# A nanobody at a strand edge of an EVE domain-containing protein

The starting design is a 124-residue nanobody that lays its CDR3 alongside a strand of an EVE domain-containing protein, with CDR1 and CDR2 covering the neighbouring surface. All structures and binding outcomes here are computed predictions, and none comes from an experiment.

Target sequence: MADWIYILNPHRDVLDQEPCDKEKILGLAQEDPEAEFWLSRRNRMVPGDRVWFFFTSPDAAIAAVGEVDEEPRVDPDDPDVSYLVPVTLLADATKALYRAPVGRDELGLGQVRSVQKVKPAALPVLLARAGL

Starting nanobody: EVQLVESGGGLVQPGGSLRLSCAASGFTFPFYLMGWFRQAPGQEREFVALISWSGRRTDYSDSAKGRFTISRDNAKNTVYLQMNSLKPEDTGVYFCAAIKLIISDPEKLKESYWGQGTQVTVSS

The two are predicted to dock like this:
């Protein structure tokens, strides 16, 4: 099992045709304790990995978390051969992170890539803040 | 061309059973949440059941819980609705839907797809 930071830019990324900001994700957590959705960015994520969602400015913080459900699959309808990664939102942890997001400084983040592994030093802060 | 073709509707007495099928083509079926919705004359279309792309998670309306079972066969690109203990209020047109819930840029979003519907009539 690995822990990943997944960057969400609410000015670019959408979910169900609406900006994918922390309030949109919180709404899913509140409506469905097992909300599922697909991620479209490639990486080596596998079932059981956790995905920590980092929302770009103005938040600049992690405010949601999910778990990879099943093997990521190549989308044959995408000419760029991208992965679809199936994720279930961790609803209670997401609610906790919404109330107390984990900021850039707390994560020890330098330059942020689209999807990257959580540094070992940052994981205890994330787990404690999410109540995991 | 995307197609969702419902079948299995018909006339049934109260307390009876029906099994609806929805055959899908023209899209990558295992990436989609599949759902059943129904519409009675003069009413808005209402949610009945939803099944995740893997089949491991299901959700039901309050009226369907305990009586209806949604299932899918990804090898056959087909979703099913087993309807038991049917009541007159279950009467309506039942629609199959395919929904791809994805976080991405707007250019990669795909629309939801709907079938033409199959009539279910529960009457003495």
């Amino acid at each position: 099992m690995a822990d990943w930071i997944y960057i969400l830019n609410p000015h670019r990324d959408v979910l169900d045709q609406e900006p994918c900001d922390k309030e949109k994700i919180l709404g899913l957590a509140q409506e469905d304790p097992e909300a599922e959705f697909w991620l479209s960015r490639r990486n080596r994520m596998v079932p059981g990995d956790r995905v920590w969602f980092f929302f770009t400015s103005p938040d600049a913080a992690i405010a949601a978390v999910g778990e990879v459900d099943e093997e990521p699959r190549v989308d044959p309808d995408d000419p760029d051969v991208s992965y679809l990664v199936p994720v279930t939102l961790l609803a209670d942890a997401t609610k906790a992170l919404y109330r107390a997001p984990v900021g850039r400084d707390e994560l020890g983040l330098g330059q942020v890539r689209s999807v990257q592994k959580v540094k070992p030093a940052a994981l205890p802060v994330l787990l404690a803040r999410a109540g995991l | 061309e995307v197609q969702l073709v419902e079948s299995g509707g018909g006339l049934v007495q109260p307390g009876g059973s029906l099994r609806l099928s929805c055959a899908a083509s023209g899209f990558t079926f295992p990436f989609y949440l599949m759902g059943w919705f129904r519409q009675a004359p003069g009413q808005e279309r209402e949610f009945v059941a939803l099944i995740s792309w893997s089949g491991r998670r299901t959700d039901y309306s309050d009226s369907a819980k305990g009586r209806f079972t949604i299932s899918r066969d990804n090898a056959k690109n087909t979703v099913y609705l087993q309807m038991n203990s049917l009541k007159p209020e279950d009467t309506g047109v039942y629609f199959c839907a395919a929904i791809k819930l994805i976080i991405s840029d707007p250019e990669k979003l795909k629309e939801s797809y709907w079938g033409q519907g199959t009539q279910v009539t529960v009457s003495s």

Numbering runs sequentially along each chain, with no antibody scheme. In CDR3, Leu101 and Ile103 form backbone hydrogen bonds with target Trp38, while the nanobody's Phe31, Trp53 and Ile102 gather around that same tryptophan. Polar contacts surround this core: Thr28 hydrogen-bonds to target Asp77, Arg56 pairs with target Glu70, and Lys100 pairs with target Asp75. Each variant is made from the running best, initially this design.

## The core around target Trp38

I102Y+K110P is predicted to bind more weakly. In the starting CDR3, Ile102 rests against target Trp38, Ser40 and Leu84, whereas Lys110 only grazes target Asp77. The variant has no reliable pose. A bulky ring could disturb the core, or proline could distort the loop, and this pair cannot separate the two effects.

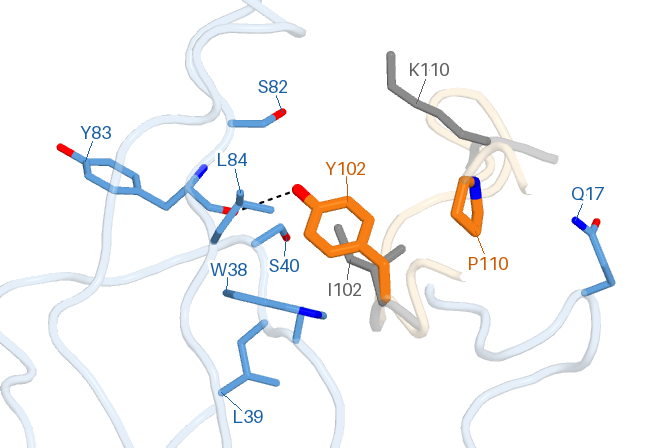
I102Y+K110P near target Trp38, Ser40 and Leu84, with old side chains in gray, new ones in orange and target residues in blue. Dashes in these pictures mark polar contacts in a single prediction; a bond that most other predictions lack is treated as absent in the text.

With K100E+I103V, predicted affinity decreases. The nanobody's Lys100 forms a salt bridge with target Asp75, and Ile103 reaches in among target Leu8, Leu15, Cys20, Phe37 and Leu39. The new contacts are uncertain, but glutamate would put like charges together, and valine would fill less of that hydrophobic pocket.

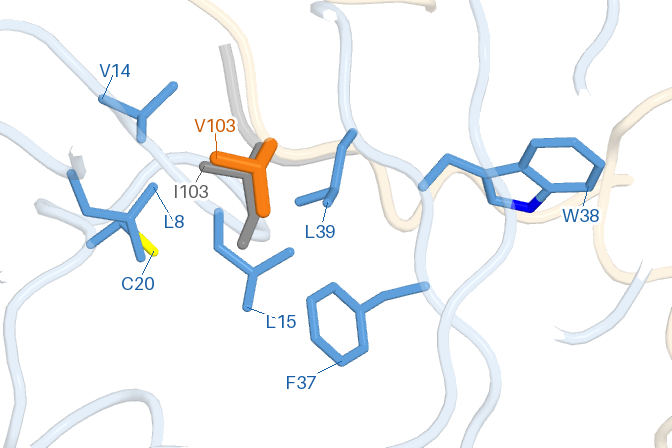
The I103V mutation among target Leu8, Leu15, Cys20, Phe37 and Leu39.

W53A, in CDR2, also lowers predicted affinity. Trp53 spreads across target Trp38, Glu70, Arg73 and Pro86, a surface that alanine's methyl group cannot cover. Lost packing is the likely cause, although the variant cannot be placed with confidence.

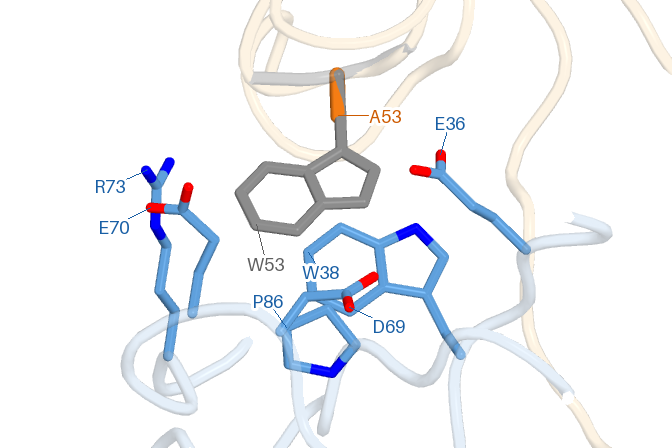
W53A laid onto the earlier design's pose, beside target Trp38, Glu70, Arg73 and Pro86.

F31Q, in CDR1, leaves predicted affinity about the same. Phe31 lies against target Trp38, Arg73, Asp75, Pro76 and Leu84, and its backbone hydrogen-bonds to that tryptophan. One would expect such a well-surrounded ring to be missed. With no dependable pose for glutamine, the contacts do not explain the tolerance, and Phe31 stays.

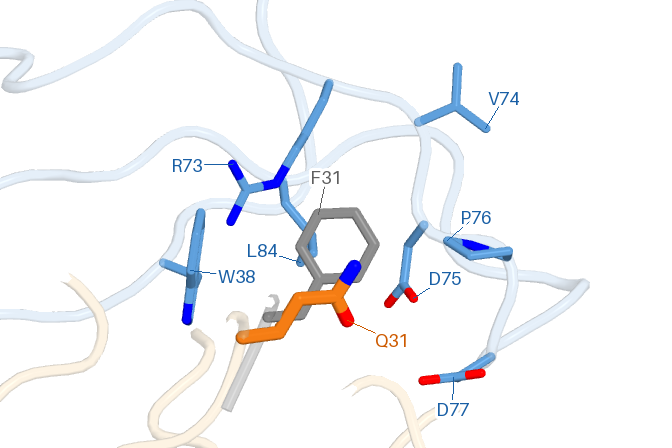
F31Q with target Trp38, Arg73, Asp75, Pro76 and Leu84.

I102F is predicted to bind more weakly. Phenylalanine keeps this CDR3 position hydrophobic, so the difficulty is probably shape: compact, branched isoleucine may suit the surface of target Trp38, Ser40 and Leu84 better than a broad ring. Where the ring would settle is uncertain.

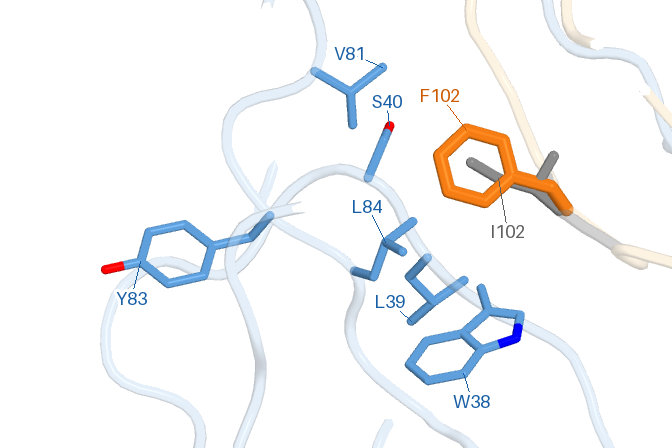
I102F next to target Trp38, Ser40 and Leu84.

## Along CDR3 and across to the CDR2 rim

S104D makes no appreciable difference to predicted affinity. Ser104 shares a backbone hydrogen bond with target Val14, whereas aspartate hydrogen-bonds to target Tyr6 and Ser40 and forms a salt bridge with target Arg41. Nearby, Pro106 meets target Arg12 and Lys108 meets target Asp78, but Ile103 loses its bond to target Ser40 and Leu109 leaves target Gln17. The gains and losses appear to cancel, and the mutation is not kept.

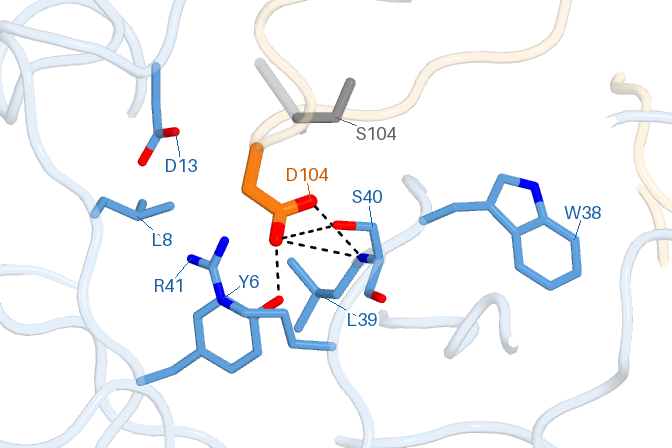
S104D with target Tyr6, Leu39, Ser40 and Arg41.

I103V on its own is predicted to bind about as well as the running best, which remains the starting design. Valine, one carbon smaller, no longer reaches target Leu8, but it keeps the rest of the pocket and the backbone's bonds to target Trp38 and Ser40. This points to the charge reversal as the likelier problem in K100E+I103V.

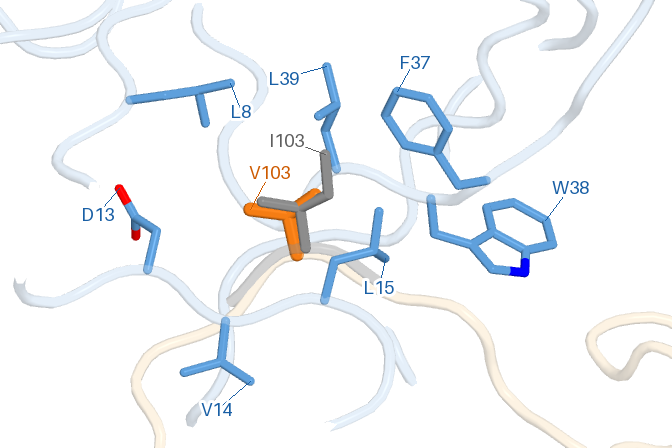
I103V beside target Leu8, Leu15, Phe37 and Leu39.

For S52R+R57S, predicted affinity is essentially unchanged, and neither mutation is retained. In CDR2, Ser52 only brushes target Glu36, while Arg57 leans on target Glu34. Moving the arginine preserves the loop's net charge beside this acidic stretch, which may be enough, though the variant's pose is too uncertain to tell.

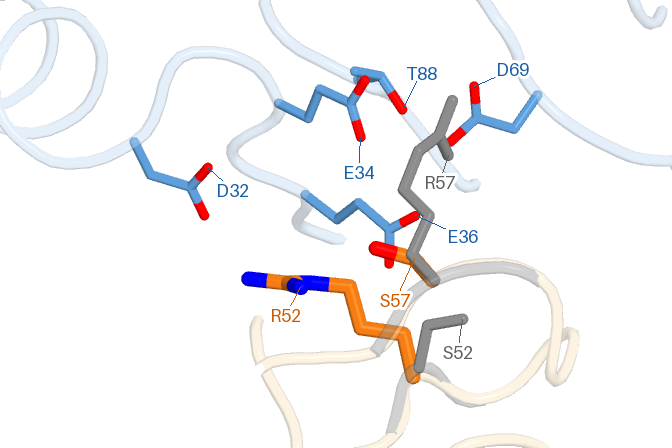
S52R+R57S laid onto the earlier design's pose, near target Asp32, Glu34 and Glu36.

R56I+I102Y is predicted to bind more weakly. Isoleucine cannot replace the salt bridge from Arg56 to target Glu70, and position 102 again receives a ring where isoleucine lay against target Trp38 and Leu84. No trustworthy pose emerges, and either mutation could contribute.

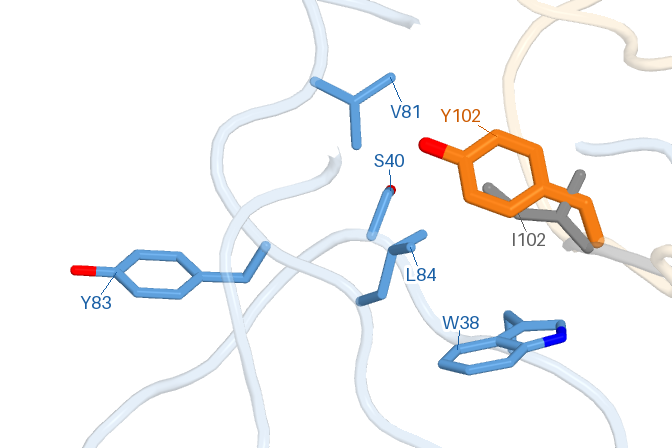
The I102Y mutation with target Trp38, Ser40 and Leu84.

## The target loops on either side of the strand

L109A is predicted to bind more tightly and becomes the running best. In CDR3, Leu109 sits against target Val14 and Gln17, whereas alanine hardly reaches the valine. The contacts alone do not explain a gain from touching less. Perhaps the smaller side chain lets CDR3 settle more comfortably beside this target loop.

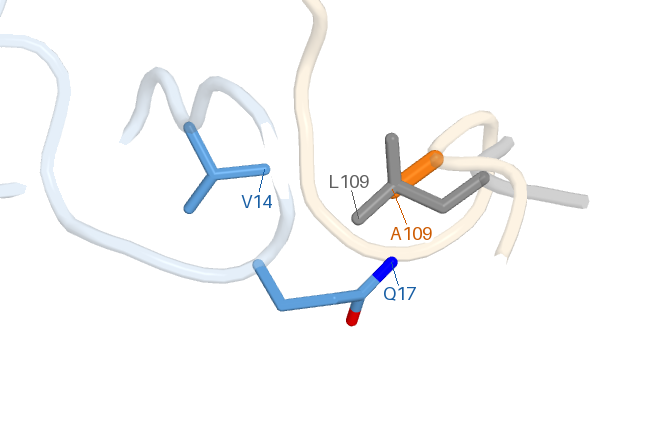
L109A opposite target Val14 and Gln17.

With T28L, predicted affinity decreases sharply. In the running best, Thr28 of CDR1 rests on target Pro76 and hydrogen-bonds to target Asp77 through both backbone and side chain. Leucine has no hydroxyl and would bring a larger, greasy group up to a carboxylate. Its pose is unresolved, but the size of the loss suggests that this small polar residue anchors CDR1.

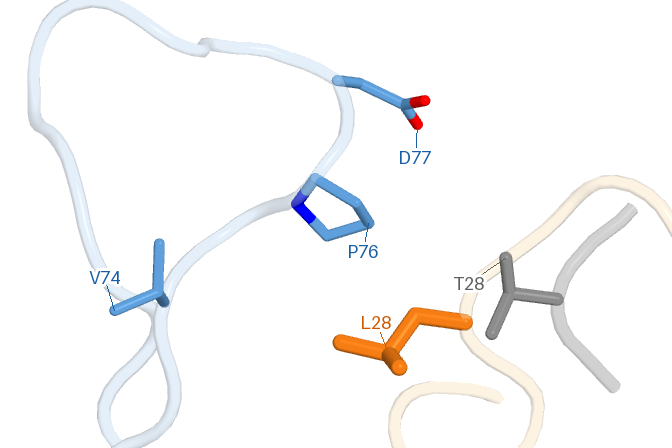
T28L beside target Val74, Pro76 and Asp77.

I102Y+S104G is predicted to bind more weakly. Tyr102 contacts target Trp38 and Leu84, as isoleucine does, and also target Ser40. Gly104 keeps the backbone bond to target Val14, and Pro106 gains contact with that valine, but Ile103 loses its backbone bond to target Ser40. Glycine may loosen the loop, although the result also fits the weaker predictions for the other variants with a ring at 102.

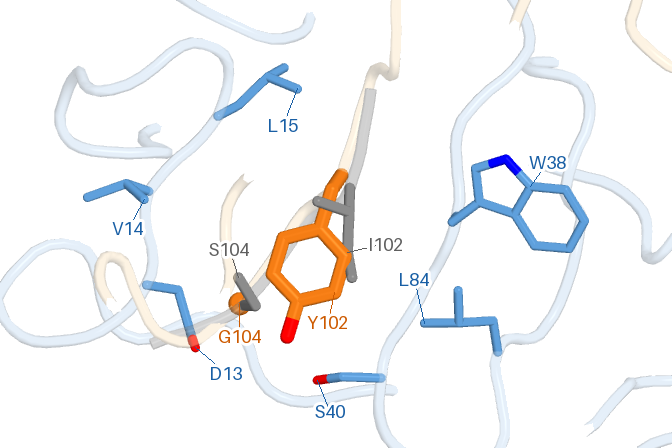
I102Y+S104G with target Val14, Trp38, Ser40 and Leu84.

## CDR1 and CDR2 along target Glu70 to Asp77

Predicted affinity increases with P30S+S54N, and both mutations join L109A in the running best. Pro30 only skims target Arg73, while serine hydrogen-bonds to it through backbone and side chain. Likewise, the longer Asn54 turns a marginal contact with target Glu70 into a hydrogen bond. The neighbouring Trp53 trades packing against target Glu36 and Phe37 for a hydrogen bond to Glu36 and contact with target Glu70. Both new residues give a charged target side chain a polar partner, so neither can take sole credit.

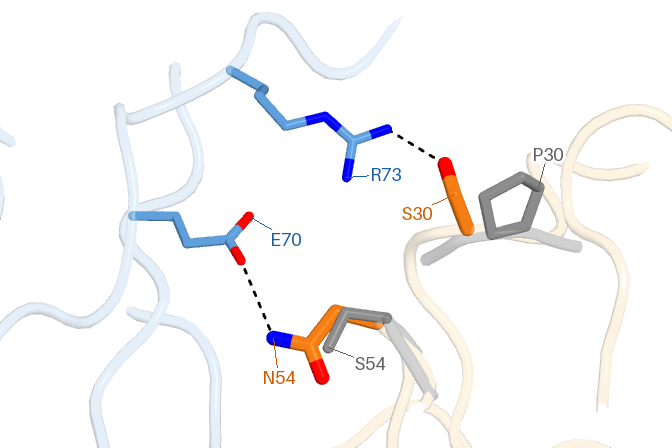
P30S+S54N facing target Glu70 and Arg73.

F31Y+I103L is predicted to bind far more weakly. Tyr31 hydrogen-bonds to the backbone of target Val74, but gives up phenylalanine's contacts with target Trp38 and Asp75. Ile102 also comes away from that tryptophan, and Ser30 loses its backbone bond to target Arg73. Leu103 keeps its backbone bonds while exchanging target Leu15 for Leu8 and Asp13. A loosened core is a plausible cause, but the mutations are not separated, and the neutral F31Q warns against blaming the loss of phenylalanine alone.

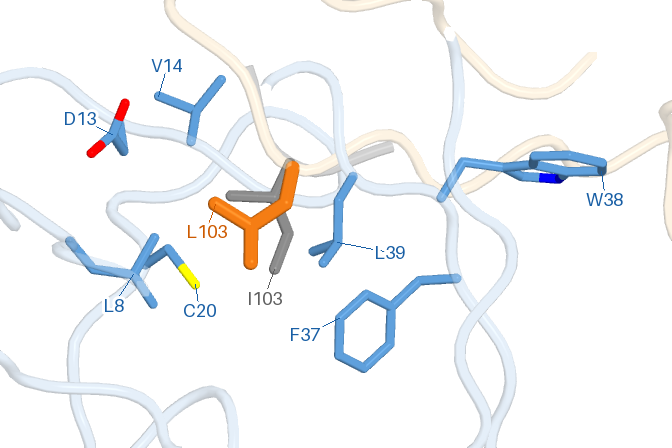
The I103L mutation among target Leu8, Asp13, Cys20, Phe37 and Leu39.

F27H+N54S decreases predicted affinity. Phe27 has only a glancing contact with target Asp77, and histidine makes no lasting contact at all. Returning position 54 to serine removes the hydrogen bond to target Glu70, while Thr28 loses its backbone bond to target Asp77. The cost could therefore come from CDR1, CDR2 or both.

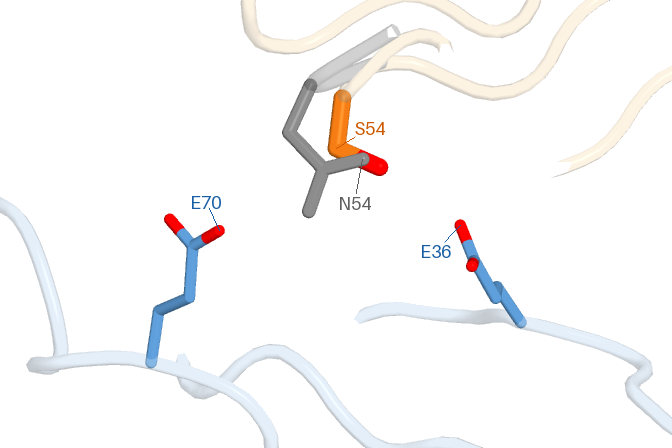
The N54S mutation near target Glu36 and Glu70.

F27L is predicted to bind much like the running best and is not carried forward. Either side chain stays at the fringe of target Asp77, so this CDR1 position seems to contribute little directly. Leu101 loses contact with target Asp16 at no evident cost.

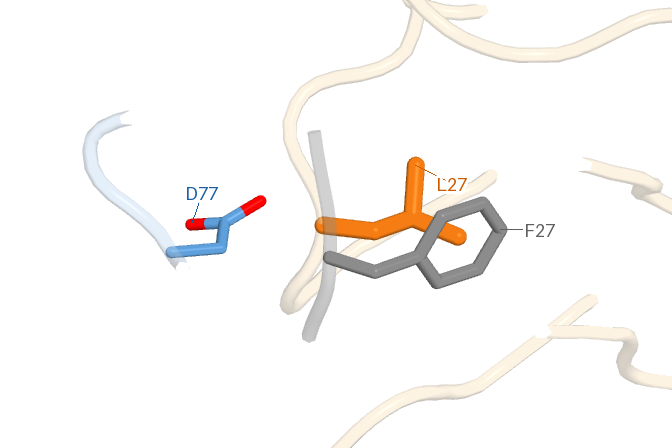
F27L near target Asp77.

## The CDR3 flanks

After P106Y, predicted affinity holds about level, and the running best is unchanged. Proline lies against target Val14, whereas tyrosine makes a backbone hydrogen bond with target Arg12. This looks like an even exchange, with no clear role for the new ring.

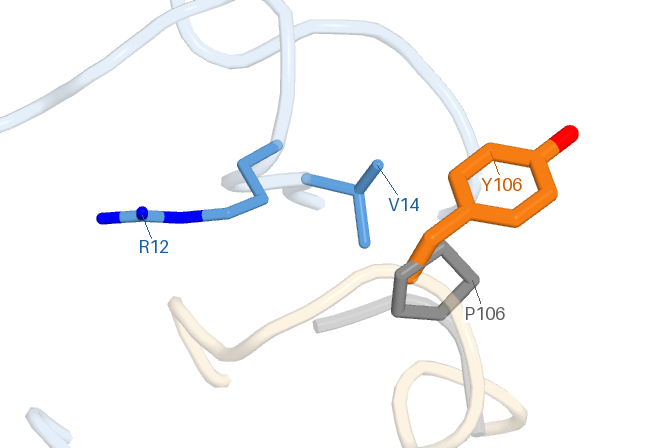
P106Y beside target Arg12 and Val14.

K100F+D105M is predicted to bind more tightly and becomes the running best. Phe100 gives up lysine's salt bridge with target Asp75 and settles against target Trp38 and Leu84. Met105, like the aspartate before it, scarcely meets target Arg12, Asp13 and Val14. Ile103 gains a backbone-to-backbone bond with target Ser40, and Leu101 leaves target Asp16. A larger hydrophobic core is the most visible explanation, but removing a negative charge near an acidic loop may also help.

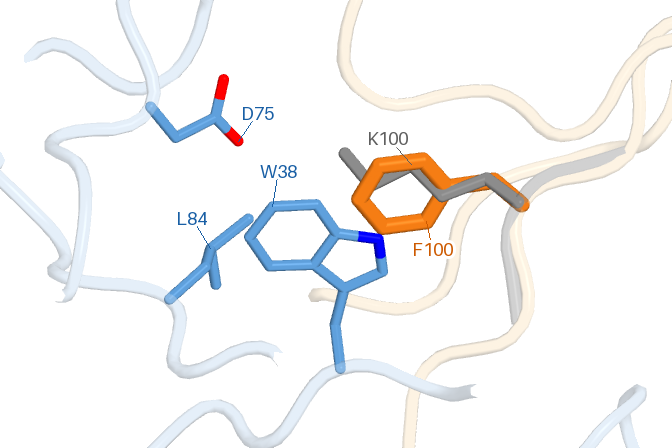
The K100F mutation with target Trp38, Asp75 and Leu84.

## The whole interface

The overall best design carries P30S+S54N+K100F+D105M+L109A. It is predicted to bind far more tightly than the start, and its interface is modelled with confidence. Target Asp75 now pairs with the nanobody's Lys110, while Lys108 forms a salt bridge with target Asp78 and Arg57 with target Asp32.

Final nanobody: EVQLVESGGGLVQPGGSLRLSCAASGFTFSFYLMGWFRQAPGQEREFVALISWNGRRTDYSDSAKGRFTISRDNAKNTVYLQMNSLKPEDTGVYFCAAIFLIISMPEKAKESYWGQGTQVTVSS

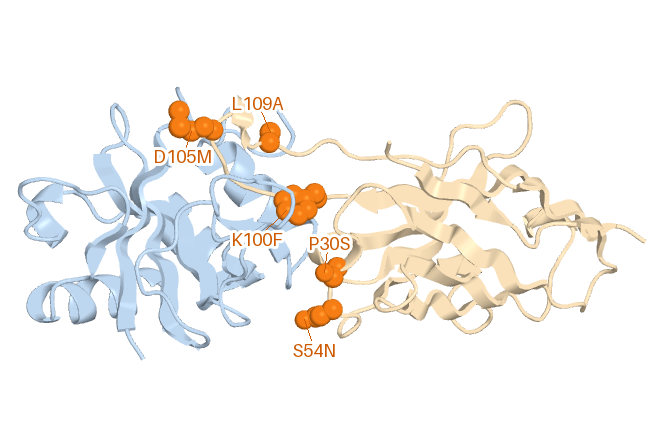
The final complex, with the target in pale blue, the nanobody in pale orange and the side chains that differ from the start as orange spheres.

The predictions favor a binder that pairs its CDR3 backbone with target Trp38 and Ser40 and surrounds the tryptophan with hydrophobic side chains. Here those are Phe31, Trp53, Phe100 and Ile102, although position 31 tolerates glutamine and Phe100 is only seen together with Met105. Leu101 lies against target Leu15 and Phe37, and position 103 suits isoleucine or valine in the adjoining pocket.

Around that core, they favor polar partners for the target's charges: Thr28 for target Asp77, Ser30 for target Arg73, and Asn54 and Arg56 for target Glu70. Alanine is preferred to leucine at nanobody position 109, while positions 27, 104 and 106 allow some variation.

The clearest things to avoid in the nanobody are leucine at 28, an aromatic ring at 102 and cutting Trp53 back to alanine. The predictions also disfavor the F31Y+I103L combination and, probably, an acidic residue at 100 facing target Asp75.